Biochemist: The site on this DUF465 domain-containing protein from Gammaproteobacteria is mostly helical, with glutamates and other polar residues scattered among leucines and isoleucines. A nanobody has to cover that surface while making up for the water it strips from charged groups.

The target sequence is MLGESHALLVEFPAHKATIEALGQSDQAFTSQMQKYDALDNEIRELELSNSPIEDNEMHQMKHQRSILKDQLYQCLLHAS

The starting nanobody is QVQLVETGGGSVQAGDSLTLSCAASERISNLRMIGWYRQVPGKEREPVAALQIRIDLTNYADSVEGRFTISRDNAKNTMYLRMSSLKPEDTAVYYCAAREKLPSGQIKKYWGQGTQVTVSS

Predicted complex (target, then binder):
Amino acid sequence: MLGESHALLVEFPAHKATIEALGQSDQAFTSQMQKYDALDNEIRELELSNSPIEDNEMHQMKHQRSILKDQLYQCLLHAS
Amino acid sequence: QVQLVETGGGSVQAGDSLTLSCAASERISNLRMIGWYRQVPGKEREPVAALQIRIDLTNYADSVEGRFTISRDNAKNTMYLRMSSLKPEDTAVYYCAAREKLPSGQIKKYWGQGTQVTVSS
């Protein structure tokens, strides 16, 4: 859906405890999670505001969001 | 109102490097995005590289990833596109673009006039 949040806790609710633990103890994870959340917020803001962004740029941003999500998910699997 | 001025275009041979500059009339740190697009006649303008300012995150088109690098110099209010291993298919007019969030909450996009890059085989 357009404008829907993809925040890490929304995407992986079963990993809540792991996300919170890594957020307190792992700076690399926290930095990547912050980049993921900020990119997700930027995409959502552009979609909700009808901003003049070309389809190709939106696709590139969403692709980058997917890459960050997959990297974060691998961290969650290794830590759980 | 954001003004963007590109410089550094020109003619080079395949395999050469070239660096484009984009000078902004506003502080780059106050923008949401600044980036590069390119257009070949008869085709749509396509995104090449973008810097999402608030998160310091770069995005590249698949066709240029590993060859092009976007960077900035906040003191000079200038963004750069370093293009290496240039190919004839990189021939295009290159445009600098930026997005700004206005006090109204609206996001507005601005374009430079473009600079020609020609890569000969």

Structural biologist: All the structures and shifts in binding we discuss come from computation, not experiment. Residues are numbered sequentially along each chain, with no antibody scheme. The starting nanobody has no reliably predicted position on the target.

Biochemist: What does Arg32His/Ile107Val do, in the binding loops CDR1 and CDR3?

Structural biologist: It scores below the start. Histidine gives up most of arginine's positive charge, and valine is a carbon shorter than isoleucine. Neither design is placed with confidence, so contacts can't explain the drop.

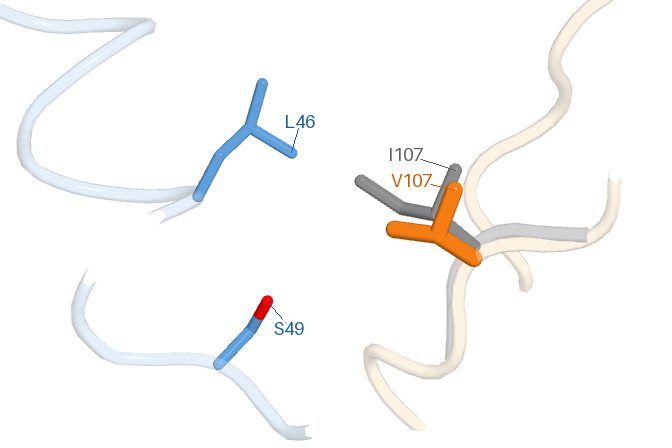
Ile107Val near target Leu46 and Ser49, with the old binder laid onto the new pose; close-ups show the old side chain in gray, the new one in orange and target residues in blue. Only one of the repeated predictions is pictured each time, with dashes for its possible hydrogen bonds; the discussion ignores those that don't recur across predictions.

Biochemist: And Arg32Lys/Arg99Leu, in the same loops?

Structural biologist: That scores about level with the start, which stays the best design so far. Lysine keeps the charge at 32, while leucine removes it at 99. The placement is still uncertain, so the tie says little about either arginine.

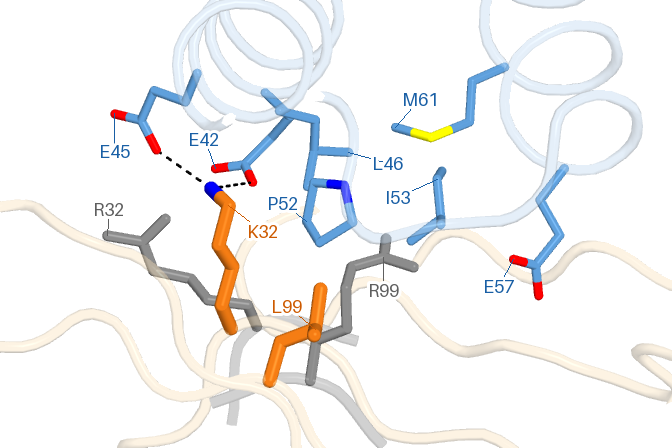
Arg32Lys/Arg99Leu with target residues including Glu42, Glu45, Leu46 and Glu57.

Biochemist: What about Lys101Tyr alone, in CDR3?

Structural biologist: The design scores below the start. A flexible cation becomes a neutral ring, which may suit an acidic site less well, but there is no dependable pose to check that against.

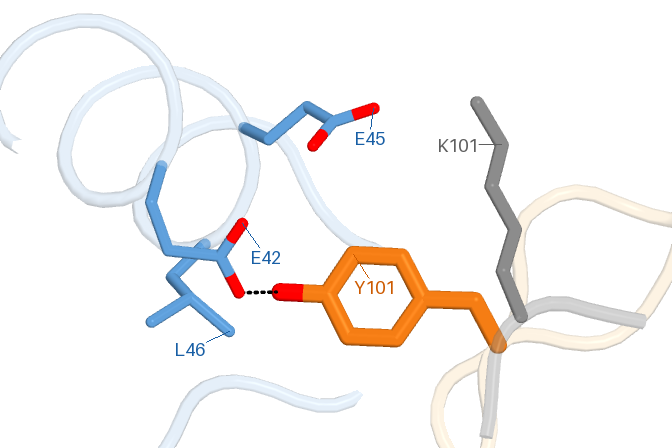
Lys101Tyr with target Glu42, Glu45 and Leu46.

Biochemist: How does Arg32Tyr/Asp56Gly fare?

Structural biologist: It also scores below the start. CDR1 loses a positive charge, and CDR2 trades a negative one for a more flexible backbone. With the complex unresolved, I can't assign the cost to either.

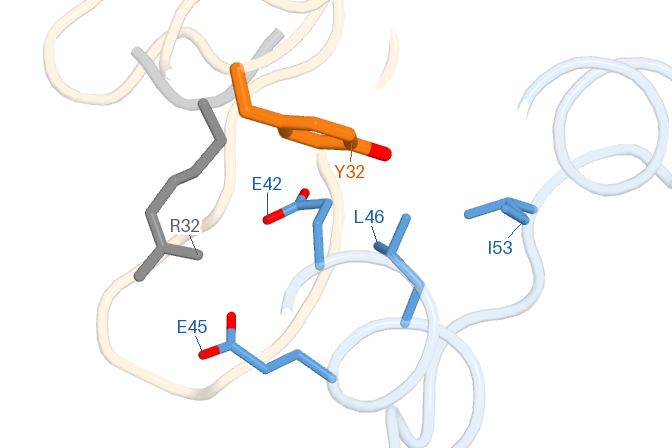
Arg32Tyr with target Glu42, Glu45, Leu46 and Ile53.

Biochemist: And Thr58Ala/Leu102Tyr, in CDR2 and CDR3?

Structural biologist: This scores above the start and becomes the best design so far, so both mutations carry forward. The nanobody now takes a credible pose. Yet its Ala58 only grazes target Gln64, and its Tyr102 makes no lasting contact. The effect may be indirect, perhaps through loop shape, and either mutation could be responsible.

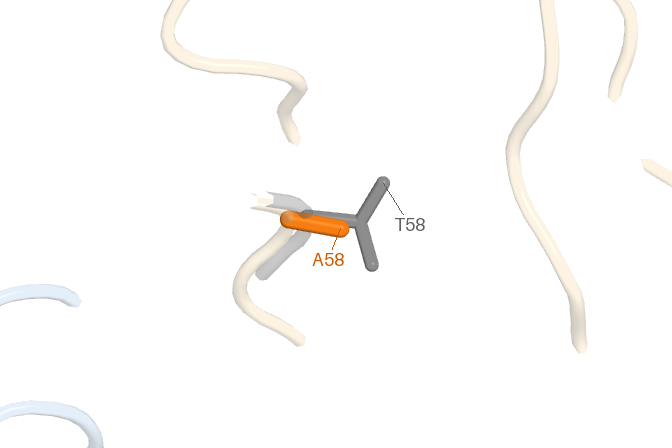
Thr58Ala, with no target residue close enough to be drawn.

Biochemist: On that background, what comes of Met33Tyr/Arg54Tyr?

Structural biologist: It scores far below the best design so far. Beforehand, Met33 in CDR1 just brushes target Glu57, while Arg54 in CDR2 forms salt bridges with target Glu42 and Glu45. Afterward, the pose is uncertain. Tyrosine can't supply that charge pairing, a plausible cause, though added bulk at 33 could contribute.

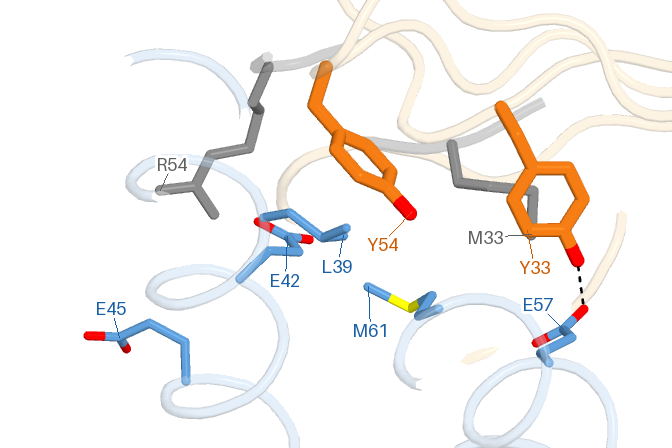
Met33Tyr/Arg54Tyr with target Leu39, Glu42, Glu45, Glu57 and Met61.

Biochemist: What does Arg54Glu do by itself?

Structural biologist: It scores below the best design so far, and its placement is unreliable. A carboxylate replaces the cation that pairs with target Glu42 and Glu45, so I infer that attraction gives way to repulsion.

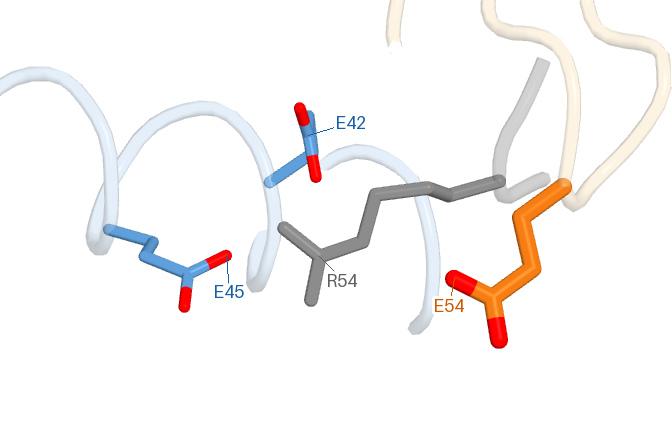
Arg54Glu laid onto the earlier design's pose, with target Glu42 and Glu45.

Biochemist: And Arg32Lys/Ile107Pro?

Structural biologist: That pair scores far below the best design so far. In that parent, binder Arg32 also bridges to target Glu42 and Glu45, while binder Ile107 rests against target Leu46 and makes a backbone hydrogen bond to Ser51. The variant has no trustworthy pose. Lysine keeps the charge but lacks arginine's broad hydrogen-bonding group, and proline constrains the backbone and removes its amide hydrogen. Either could matter.

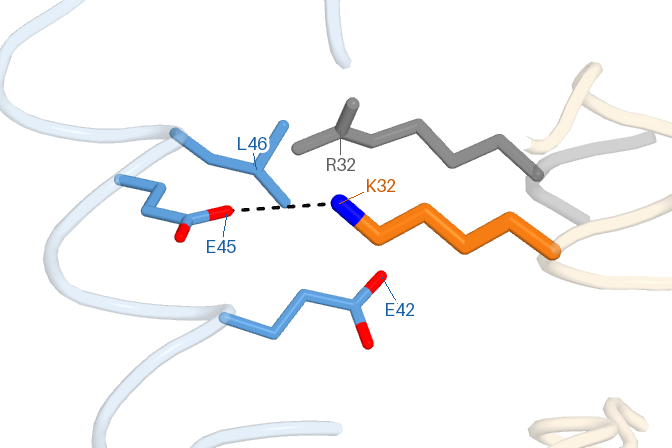
Arg32Lys with target Glu42, Glu45 and Leu46.

Biochemist: What happens with Ile55Leu, in CDR2?

Structural biologist: It scores far below the best design so far. Binder Ile55 nestles against target Ala38 and Leu39, and with leucine the nanobody no longer docks convincingly. The side chains are equal in size and similarly greasy, so the suspect is shape: leucine branches farther from the backbone and may fit poorly against the helix.

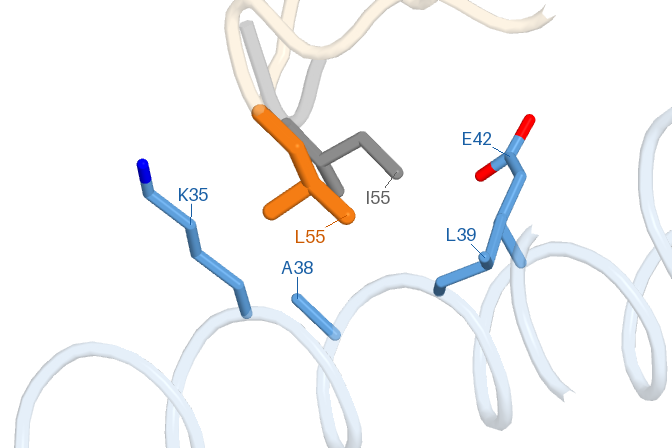
Ile55Leu laid onto the earlier design's pose, with target Lys35, Ala38, Leu39 and Glu42.

Biochemist: How about Arg32Leu/Met33Arg, which shifts the arginine along CDR1?

Structural biologist: This one scores far below the best design so far, with no clear pose. Leucine can't form Arg32's salt bridges to target Glu42 and Glu45, and arginine at 33, where methionine skims target Glu57, doesn't compensate. Net charge is unchanged, which suggests that location or fit matters.

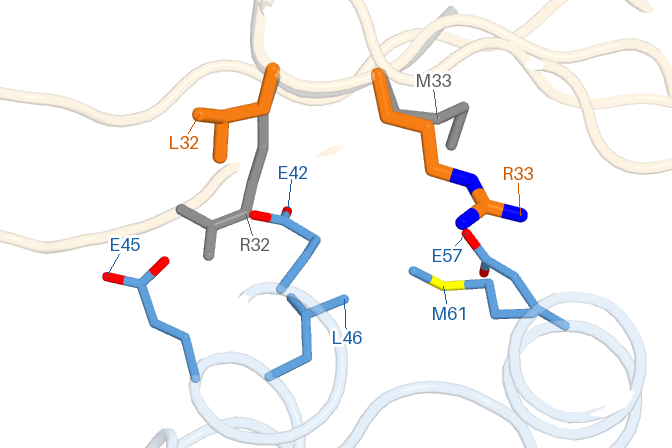
Arg32Leu/Met33Arg laid onto the earlier design's pose, with target Glu42, Glu45, Leu46, Glu57 and Met61.

Biochemist: And Arg54Ser?

Structural biologist: Serine scores far below the best design so far and leaves the pose in doubt. It is short and neutral, unable to replace the bridges to target Glu42 and Glu45. Losing those fits every substitution at 54, although the contacts don't explain why serine fares worse than glutamate.

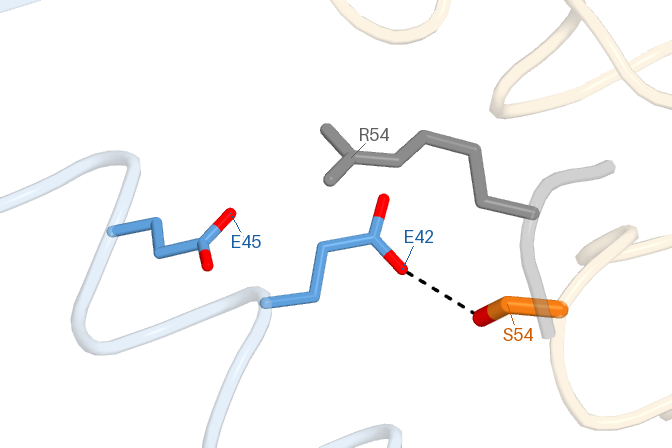
Arg54Ser with target Glu42 and Glu45.

Biochemist: What does Asn59Asp do, farther along CDR2?

Structural biologist: It scores far below the best design so far. Binder Asn59 lies lightly against target Gln60, Met61 and Gln64, and the aspartate variant can't be placed reliably. Extra negative charge may be unwelcome near an acidic target, but such faint contacts don't account for so large a drop.

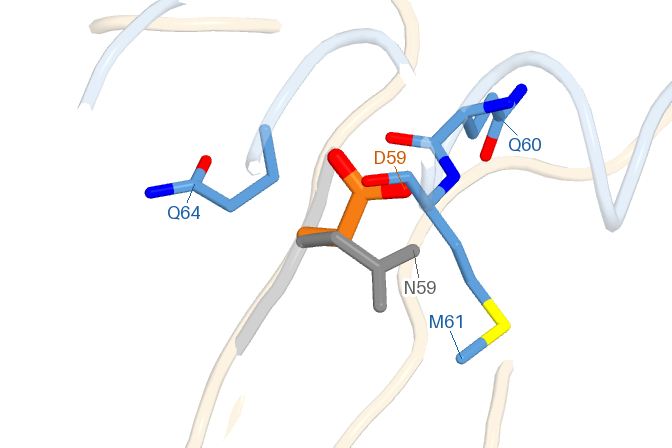
Asn59Asp laid onto the earlier design's pose, with target Gln60, Met61 and Gln64.

Biochemist: And Lys109Tyr, in CDR3?

Structural biologist: It scores far above the best design so far and takes its place. The lysine forms salt bridges with target Glu54 and Glu57. Tyrosine instead lies against target Ile53, Glu54 and Glu57, hydrogen bonding to the Glu54 backbone and to Glu57. Elsewhere, binder Met33 gains packing with target Glu57 and binder Ile107 with target Ile53, while framework Tyr37 loses its hydrogen bond to Glu57. A ring that covers surface and still hydrogen bonds seems worth more here than a flexible charge.

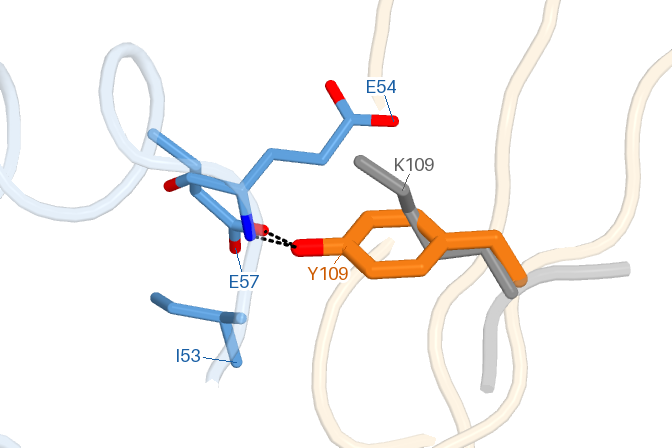
Lys109Tyr with target Ile53, Glu54 and Glu57.

Biochemist: With Tyr109 in place, what about Asn30Ser/Ile55Ala?

Structural biologist: The pair scores above the best design so far, and both are kept. Position 30, in CDR1, has no stable contact either way. Ala55 still sits against target Ala38 and Leu39, but loses isoleucine's backbone hydrogen bond to target Lys35. Neighboring binder Asp56 now packs against that lysine and forms a salt bridge with it, and binder Tyr37 regains its bond to Glu57. In exchange, binder Met33 and Arg99 lose packing with target Glu57 and Ile53 respectively, and binder Asp62 loses a hydrogen bond to target His63.

A smaller residue at 55 may let CDR2 settle against the helix. That would fit the leucine result, but Ser30 could share the credit.

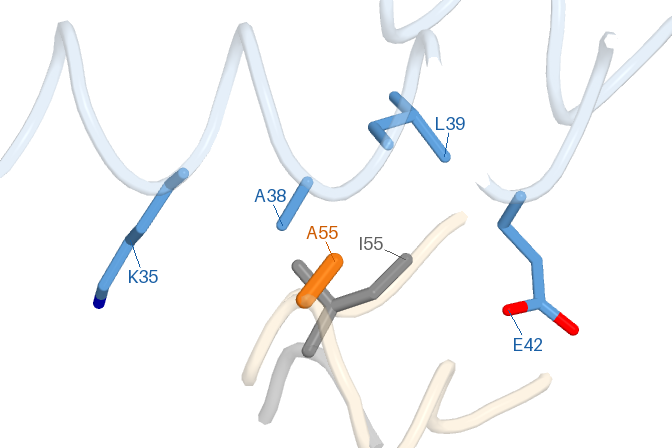
Ile55Ala with target Lys35, Ala38, Leu39 and Glu42.

Biochemist: How does Asn59Thr/Arg99Met fare?

Structural biologist: It scores far below the best design so far. Threonine keeps the packing that Asn59 now has with target Gln60 and Gln64. Methionine preserves Arg99's contact with target Leu46, but not its salt bridges to Glu42 and Glu57. CDR2 also loosens: Asp56 and Leu57 stop packing against target Lys35, and Leu57 leaves target Leu68. The missing charge is my leading explanation, though neither mutation appears alone.

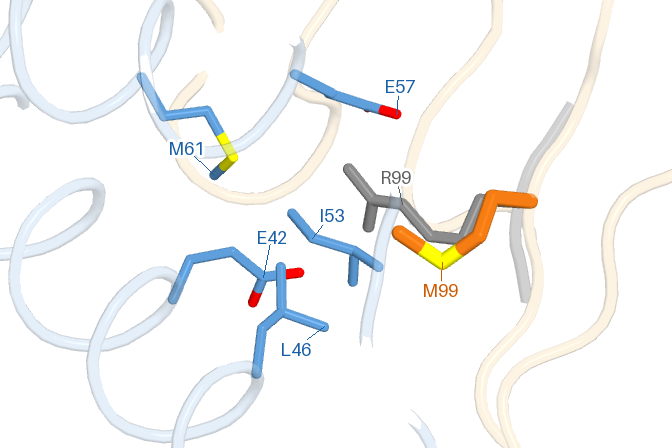
Arg99Met with target Glu42, Leu46, Ile53, Glu57 and Met61.

Biochemist: And Tyr109Trp?

Structural biologist: Tryptophan scores below the best design so far. Tyrosine hydrogen bonds to target Glu57, whereas the larger ring makes only glancing contact with Pro52 and Glu57. Binder Arg32 gains packing with target Glu42, but binder Asp56 and Ile107 lose theirs with target Lys35 and Ser51 respectively. Aromatic character alone seems insufficient, and tyrosine's hydroxyl or size probably matters.

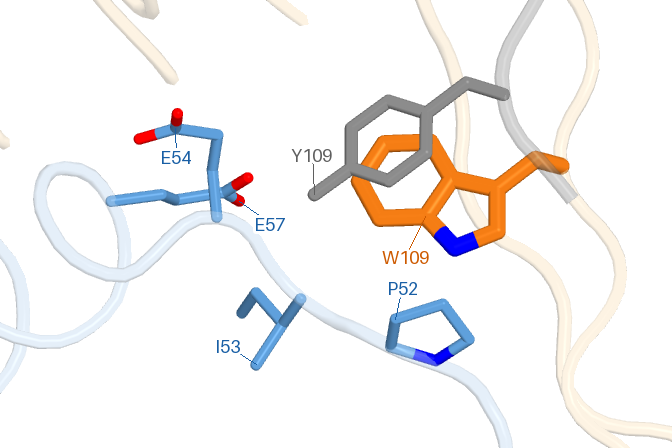
Tyr109Trp with target Pro52, Ile53, Glu54 and Glu57.

Biochemist: Which design is best overall?

Structural biologist: The one carrying Asn30Ser/Ile55Ala/Thr58Ala/Leu102Tyr/Lys109Tyr. It scores far above the start, with moderate confidence in its predicted interface.

Its sequence is QVQLVETGGGSVQAGDSLTLSCAASERISSLRMIGWYRQVPGKEREPVAALQIRADLANYADSVEGRFTISRDNAKNTMYLRMSSLKPEDTAVYYCAAREKYPSGQIKYYWGQGTQVTVSS

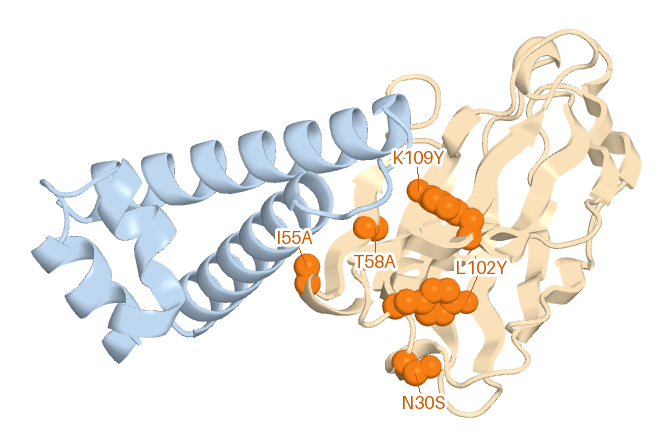
The whole final complex, with the target in pale blue, the binder in pale orange and side chains that differ from the start as orange spheres.

Biochemist: So what does this target want from a binder?

Structural biologist: The predictions favor well-placed cations facing its glutamates. Binder Arg32 and Arg54 pair with target Glu42 and Glu45, Arg99 with Glu42 and Glu57, and Lys101 with Glu45. The case is clearest for Arg54, which is mutated on its own. At 109 they favor tyrosine over lysine or tryptophan, joining binder Tyr37 in hydrogen bonding to target Glu57.

Around those charges, they favor a close fit. Small binder Ala55 meets target Ala38 and Leu39, acidic Asp56 pairs with target Lys35, and neutral Asn59 lies against target Gln60 and Gln64. Nonpolar binder Leu57 covers target Leu39 and Leu68, and Ile107 covers target Leu46.

They argue against replacing the interface arginines, and against leucine at 55, aspartate at 59 or tryptophan at 109. Proline at 107 is suspect too, though it appears only alongside another mutation.